Engineer: How does a minibinder grip a surface where charged side chains lie among aromatic rings and exposed loop backbone? That is the problem at this site on aldose 1-epimerase from Bacilli.

The target: MHLENERLKIEVQPPGTFYSGARFDWTGLISQVTLDGTVQYCVPERLEEGEGTGGHGFCNEFGLDQPVGYEETAPGQRFPKIGTGLLKKEADTAYDIFHPYEVVPASMKVIKEDDAVIFEVSQESPGGYAYHLTKTVRLEGTRLIQAYTLLNTGQKPLQTNEYSHNFIGMNDTLYNGSYELTIPGLESLDVVVGELSQQGETVTWPVTPTDDVYAGLTLGTGVRDRTYHWDLYHRGLKAGVRDLSPFTPSKMALWGRAHVACPEVFIDLRIEPGERASWERVYEFYREEAE

The starting binder: MSEREQYEEMRARNAEELREVRAEVRRLREEIGEDADRLLRFGEQFLAAADRFLENPPEVDLTDYQKLKQIGRGIIRRMRRALRRAA

Analyst: It has to replace the water around polar groups with suitable partners while covering nonpolar patches. All structures and binding changes here are computed predictions, not measurements.

Engineer: The first trial is R13A+A49Q+D61Y+K67R. Binder Arg13 has no steady contact, Ala49 rests on target Val192, and Asp61 pairs with target Lys251. Binder Lys67 meets target Glu264, His165 and Tyr214, near Arg23. Does the variant retain less affinity than the start?

Analyst: Yes, far less is predicted, so the start remains the incumbent, our best so far. No reliable pose emerges. Disturbing two salt bridges may contribute, but no single edit can be blamed.

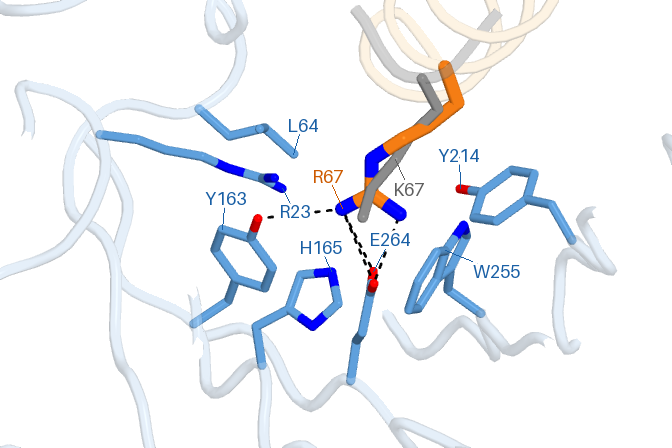
K67R, with the old side chain gray, the new one orange, and target residues including His165, Tyr214 and Glu264 blue. Each close-up shows one of several predicted models, with close polar atoms joined by dashes; a bond that most other predictions lack is treated as absent in the text.

Engineer: In helix 3, binder Gln70 lies against target Phe98. Is Q70F worth it?

Analyst: Probably, yes. A gain in binding is predicted, and the edit is kept. The ring contacts target Thr53, Ile97, Phe98 and Trp255, plausibly burying more nonpolar surface than glutamine can.

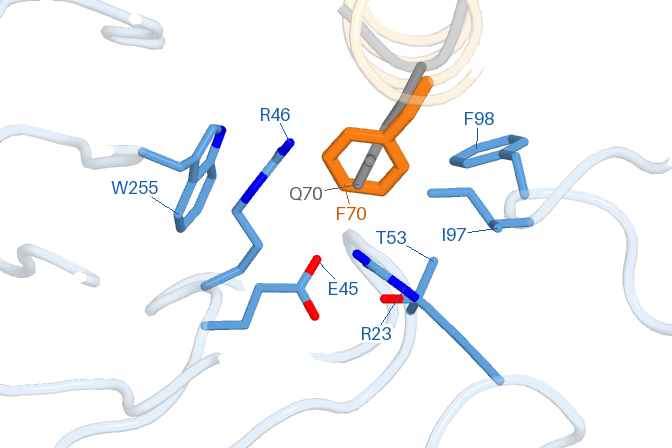
Q70F among target Thr53, Ile97, Phe98 and Trp255.

Engineer: On the same helix, Lys67 salt-bridges target Glu264, hydrogen-bonds to His165 and leans on Tyr214. Does K67A favour binding or disfavour it?

Analyst: It strongly disfavours predicted binding. Alanine keeps only the Tyr214 contact. Losing the polar partners apparently outweighs any relief from repulsion by target Arg23.

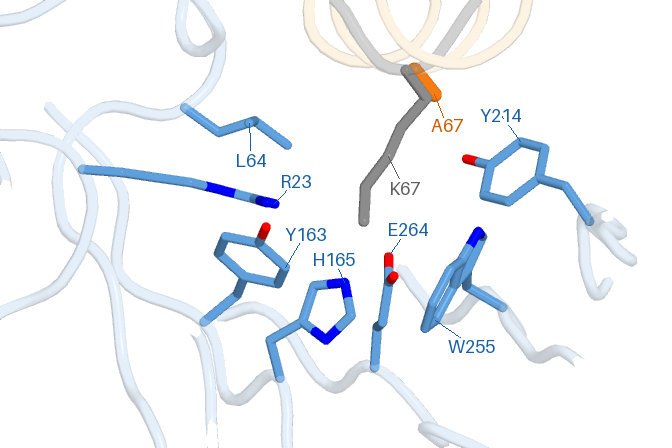
K67A with target Arg23, His165, Tyr214 and Glu264.

Engineer: K67R keeps a positive charge beside those same partners. Is that variant a poorer binder than the incumbent?

Analyst: Yes, it is predicted to be poorer. Arginine retains those partners and adds a hydrogen bond and packing with target Tyr163, but binder Phe53 and Arg73 lose packing against target Val192 and Asp96, respectively. Its bulkier tip may shift the binder.

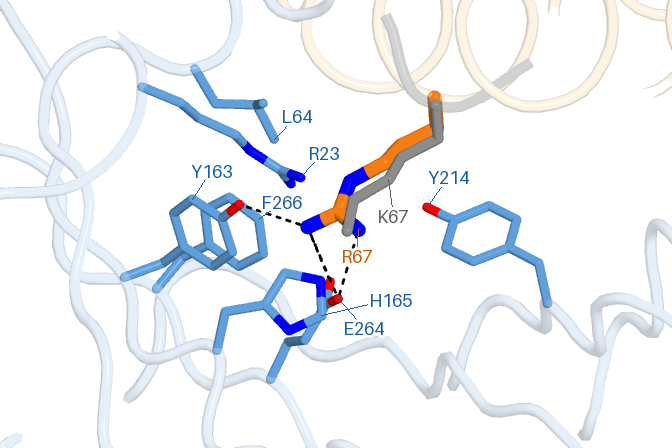
K67R with target Tyr163, His165, Tyr214 and Glu264.

Engineer: Next is N14Q+L39E+F46V+F70G. Binder Asn14 grazes target Ala94 and Tyr95, while Leu39 and Phe46 in helix 2 brush target Asp211 and Val193, respectively. Binder Phe70 covers the patch around target Phe98. Does this variant retain less affinity?

Analyst: No, it is predicted to hold more, and all four edits carry forward. Binder Gln14 rests on target Ala94 and hydrogen-bonds to the Tyr95 backbone. Binder Glu39 has no steady contact, and Val46 and Gly70 only skim the target. Glutamine's longer reach may help anchor helix 1, though its effect isn't isolated. The ring at 70 is dispensable in this combination.

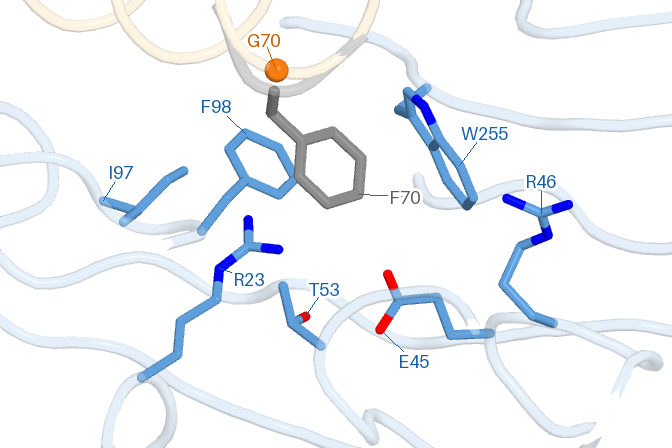
F70G among target Thr53, Ile97, Phe98 and Trp255.

Engineer: Arg13 in helix 1 now salt-bridges target Glu71 and Asp92 and bonds to the Thr93 backbone, near Lys89. Is R13E worth making?

Analyst: Probably not; binding is predicted to fall. Glutamate loses those bonds and puts a negative charge beside target Glu71, suggesting that the acidic neighbours dominate here.

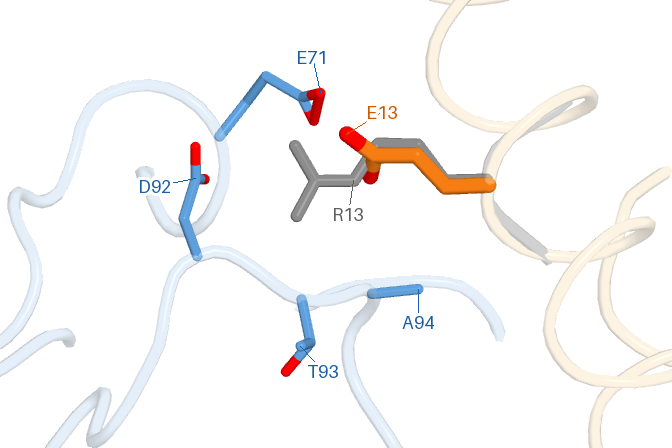
R13E with target Glu71, Asp92, Thr93 and Ala94.

Engineer: Consider E3D+Q45R+Q66H+K67R. Binder Glu3 pairs with target Arg270, and Gln45 bonds to the backbone of target Gly194. Binder Gln66 bonds to target backbone at Asp65, Tyr95 and Ile97, while Lys67 pairs with target Glu264. Does the set favour binding or disfavour it?

Analyst: It heavily disfavours it in the prediction, leaving no trustworthy pose. K67R is already unfavourable alone, and histidine probably cannot reproduce glutamine's backbone bonds, but the effects can't be separated.

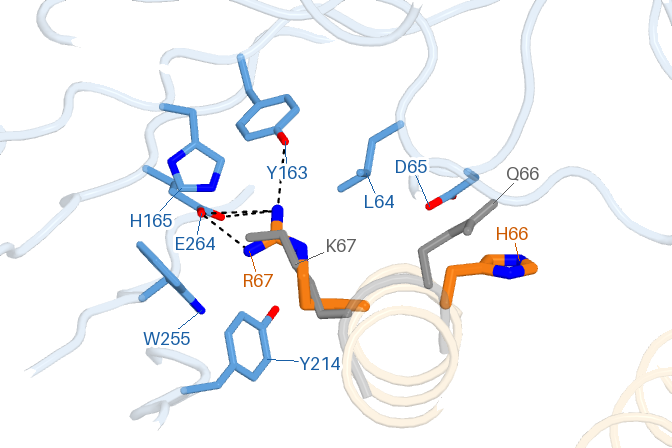
K67R+Q66H with target Leu64, Asp65, Tyr214 and Glu264.

Engineer: R52E+D64I+Q66V+K67N also replaces that glutamine and lysine. Binder Arg52 pairs with target Asp190, and binder Asp64 with target Lys251, besides bonding to Tyr214. Is this a poorer binder?

Analyst: Yes, a far poorer one by prediction, with no dependable placement. The edits remove or reverse three paired charges, and valine's side chain cannot hydrogen-bond. Any of these could contribute.

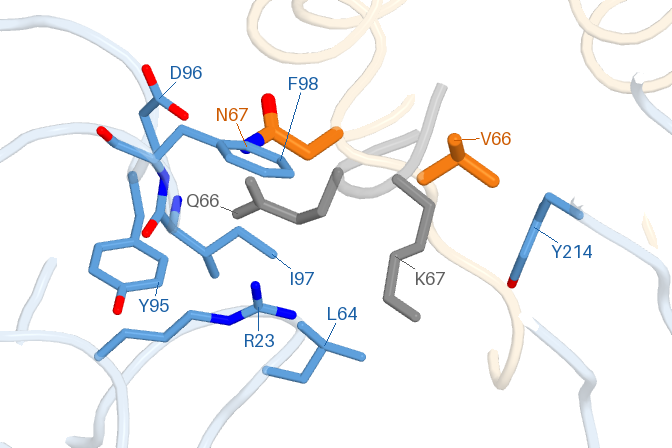
K67N+Q66V laid onto the earlier design's pose, with target Leu64, Tyr95, Ile97 and Tyr214.

Engineer: Phe53 in helix 2 sits against target Val192. Does the F53N variant retain less affinity than the incumbent?

Analyst: Yes, much less is expected. Asparagine finds no steady contact, and helix 1 loses hydrogen bonds to target backbone from Thr93 to Tyr95. The ring may help seat the whole binder.

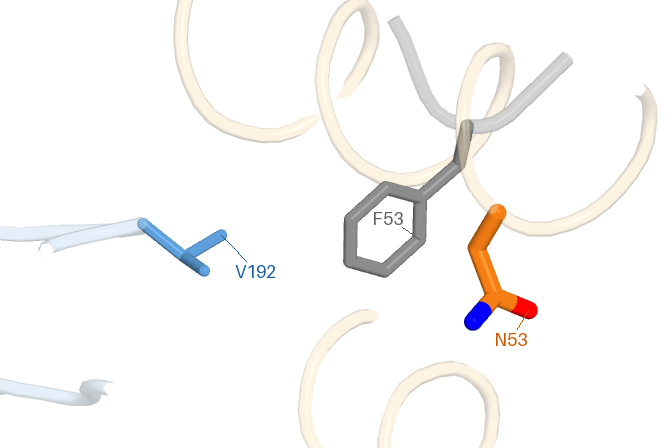
F53N beside target Val192.

Engineer: Leu68 in helix 3 only brushes target Val192. Is L68A worthwhile?

Analyst: Probably not; weaker binding is predicted. Alanine makes no steady contact. So small a loss hardly explains the result, though leucine might support the binder's own packing.

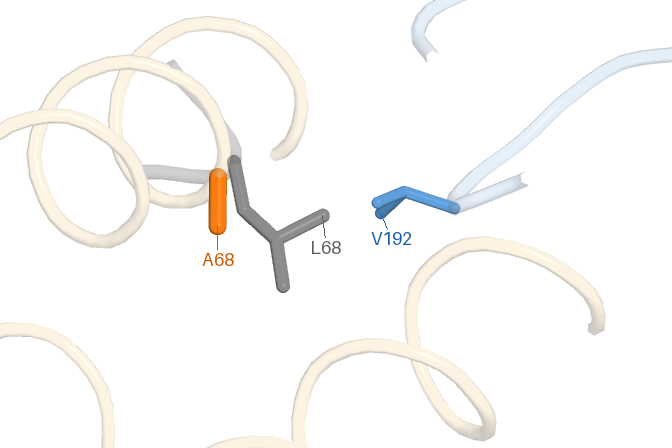
L68A beside target Val192.

Engineer: Met10 in helix 1 lies against the target's Gln66 and Glu71. Does M10E favour binding or disfavour it?

Analyst: It disfavours it, as modelled. Glutamate keeps contact with target Gln66, reaches Ala94 and bonds to the Tyr95 backbone, but sits near Glu71. Repulsion there probably outweighs the new bond.

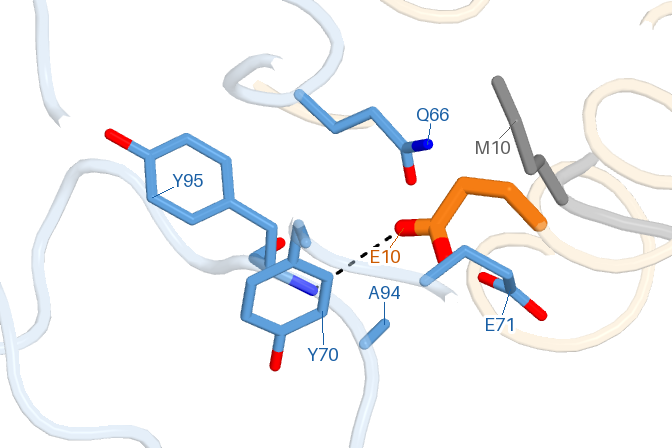
M10E with target Gln66, Glu71, Ala94 and Tyr95.

Engineer: F53M stays nonpolar where binder Phe53 meets target Val192. Is that a poorer binder than the incumbent?

Analyst: Yes, predicted binding drops, though less than with asparagine. Methionine still touches Val192, but binder Ile71 loses its packing against target Tyr214. Nonpolar character seems to help, and a rigid ring to fit better still.

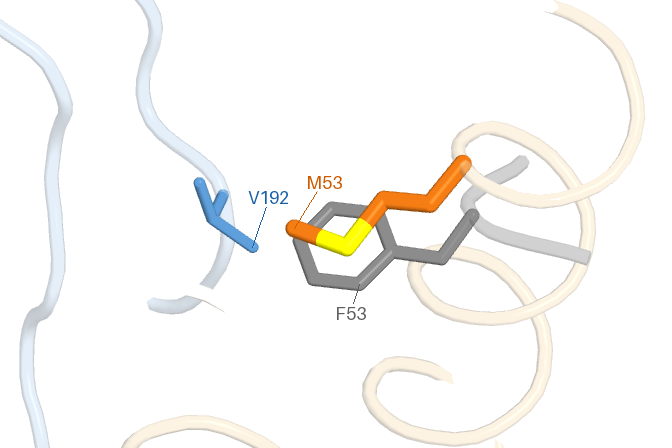
F53M beside target Val192.

Engineer: Glu17 in helix 1 contacts target Ala94 and bonds to its backbone. Does the E17H variant retain less affinity?

Analyst: No, it is predicted to hold more and becomes the incumbent. Histidine rests against target Ala94 and Asp96, and binder Arg73 gains contact with target Phe98. Removing a negative charge near Asp96 may more than repay the lost hydrogen bond.

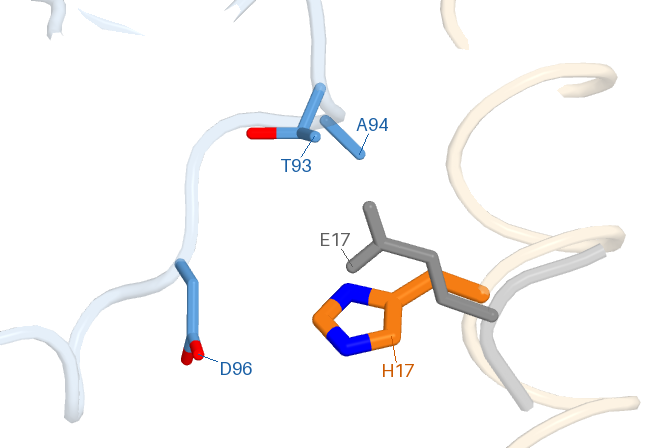
E17H with target Thr93, Ala94 and Asp96.

Engineer: Glu9, also in helix 1, has no lasting target contact. Is E9R worth it?

Analyst: Not for binding; essentially no change is expected, so the incumbent stays. Arginine finds no partner either, which probably explains why reversing the charge matters little.

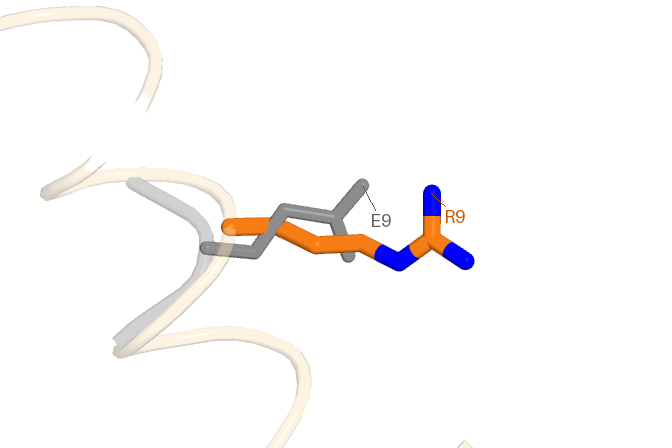
E9R, with no target residue close enough to be drawn.

Engineer: Take R13N+Q14V+R38N+L62H. Binder Arg13 pairs with target Glu71 and Asp92, and Gln14 bonds to the backbone of target Tyr95. Binder Arg38 grazes target Thr210, and Leu62 rests on target Asp65. Does this favour binding or disfavour it?

Analyst: It sharply disfavours predicted binding. Binder Asn13 hydrogen-bonds to target Glu71 and touches Ala94 but cannot form salt bridges, and Val14 merely brushes target Ala94. Binder Asn38 and His62 keep their predecessors' contacts. A loosened helix 1 is the likeliest cause, though no edit is isolated.

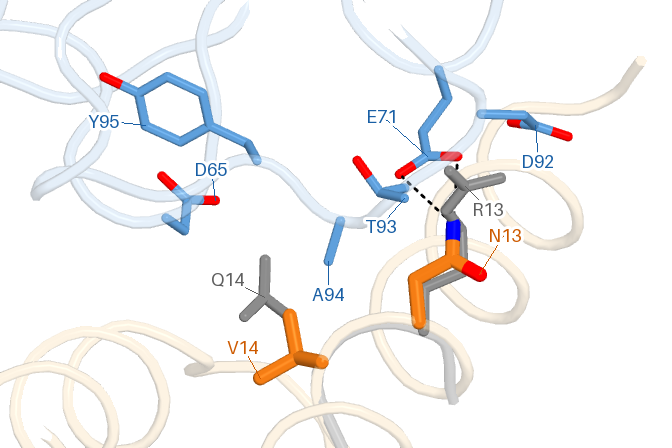
R13N+Q14V with target Glu71, Asp92, Ala94 and Tyr95.

Engineer: Which design is best overall?

Analyst: The one carrying N14Q+E17H+L39E+F46V+Q70G. It is predicted to bind far better than the start, with a confidently modelled interface.

Its sequence: MSEREQYEEMRARQAEHLREVRAEVRRLREEIGEDADRELRFGEQVLAAADRFLENPPEVDLTDYQKLKGIGRGIIRRMRRALRRAA

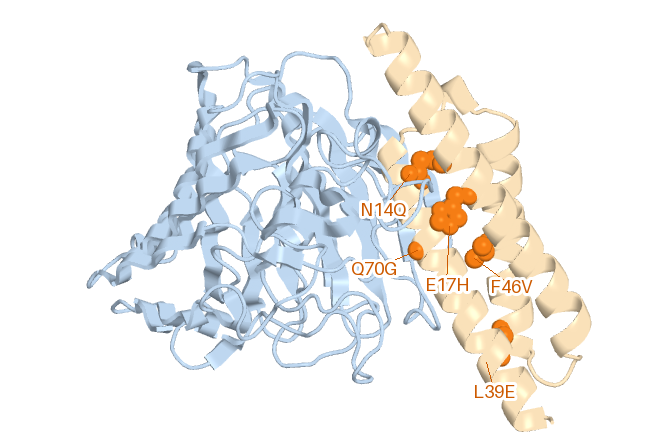
The final complex, with the target pale blue, the binder pale orange and side chains that differ from the start as orange spheres.

Engineer: What does this target want from a binder?

Analyst: The predictions favour lysine at binder position 67, facing target Glu264 and His165, over both alanine and arginine. They favour phenylalanine at 53 and leucine at 68, near target Val192. On helix 1, they favour Met10, positive Arg13 for target Glu71 and Asp92, and His17 beside target Asp96.

Binder Gln14 and Gln66 bond to target backbone, while binder Arg52, Asp61 and Asp64 meet opposite charges, although support for these comes only from combined edits. Position 70 depends on context, and position 9 tolerates either charge.

The predictions argue against acidic side chains at 10, 13 and 17, against shrinking the nonpolar residues at 53 and 68, and against assuming that an extra hydrogen bond makes up for a poor match in charge or shape.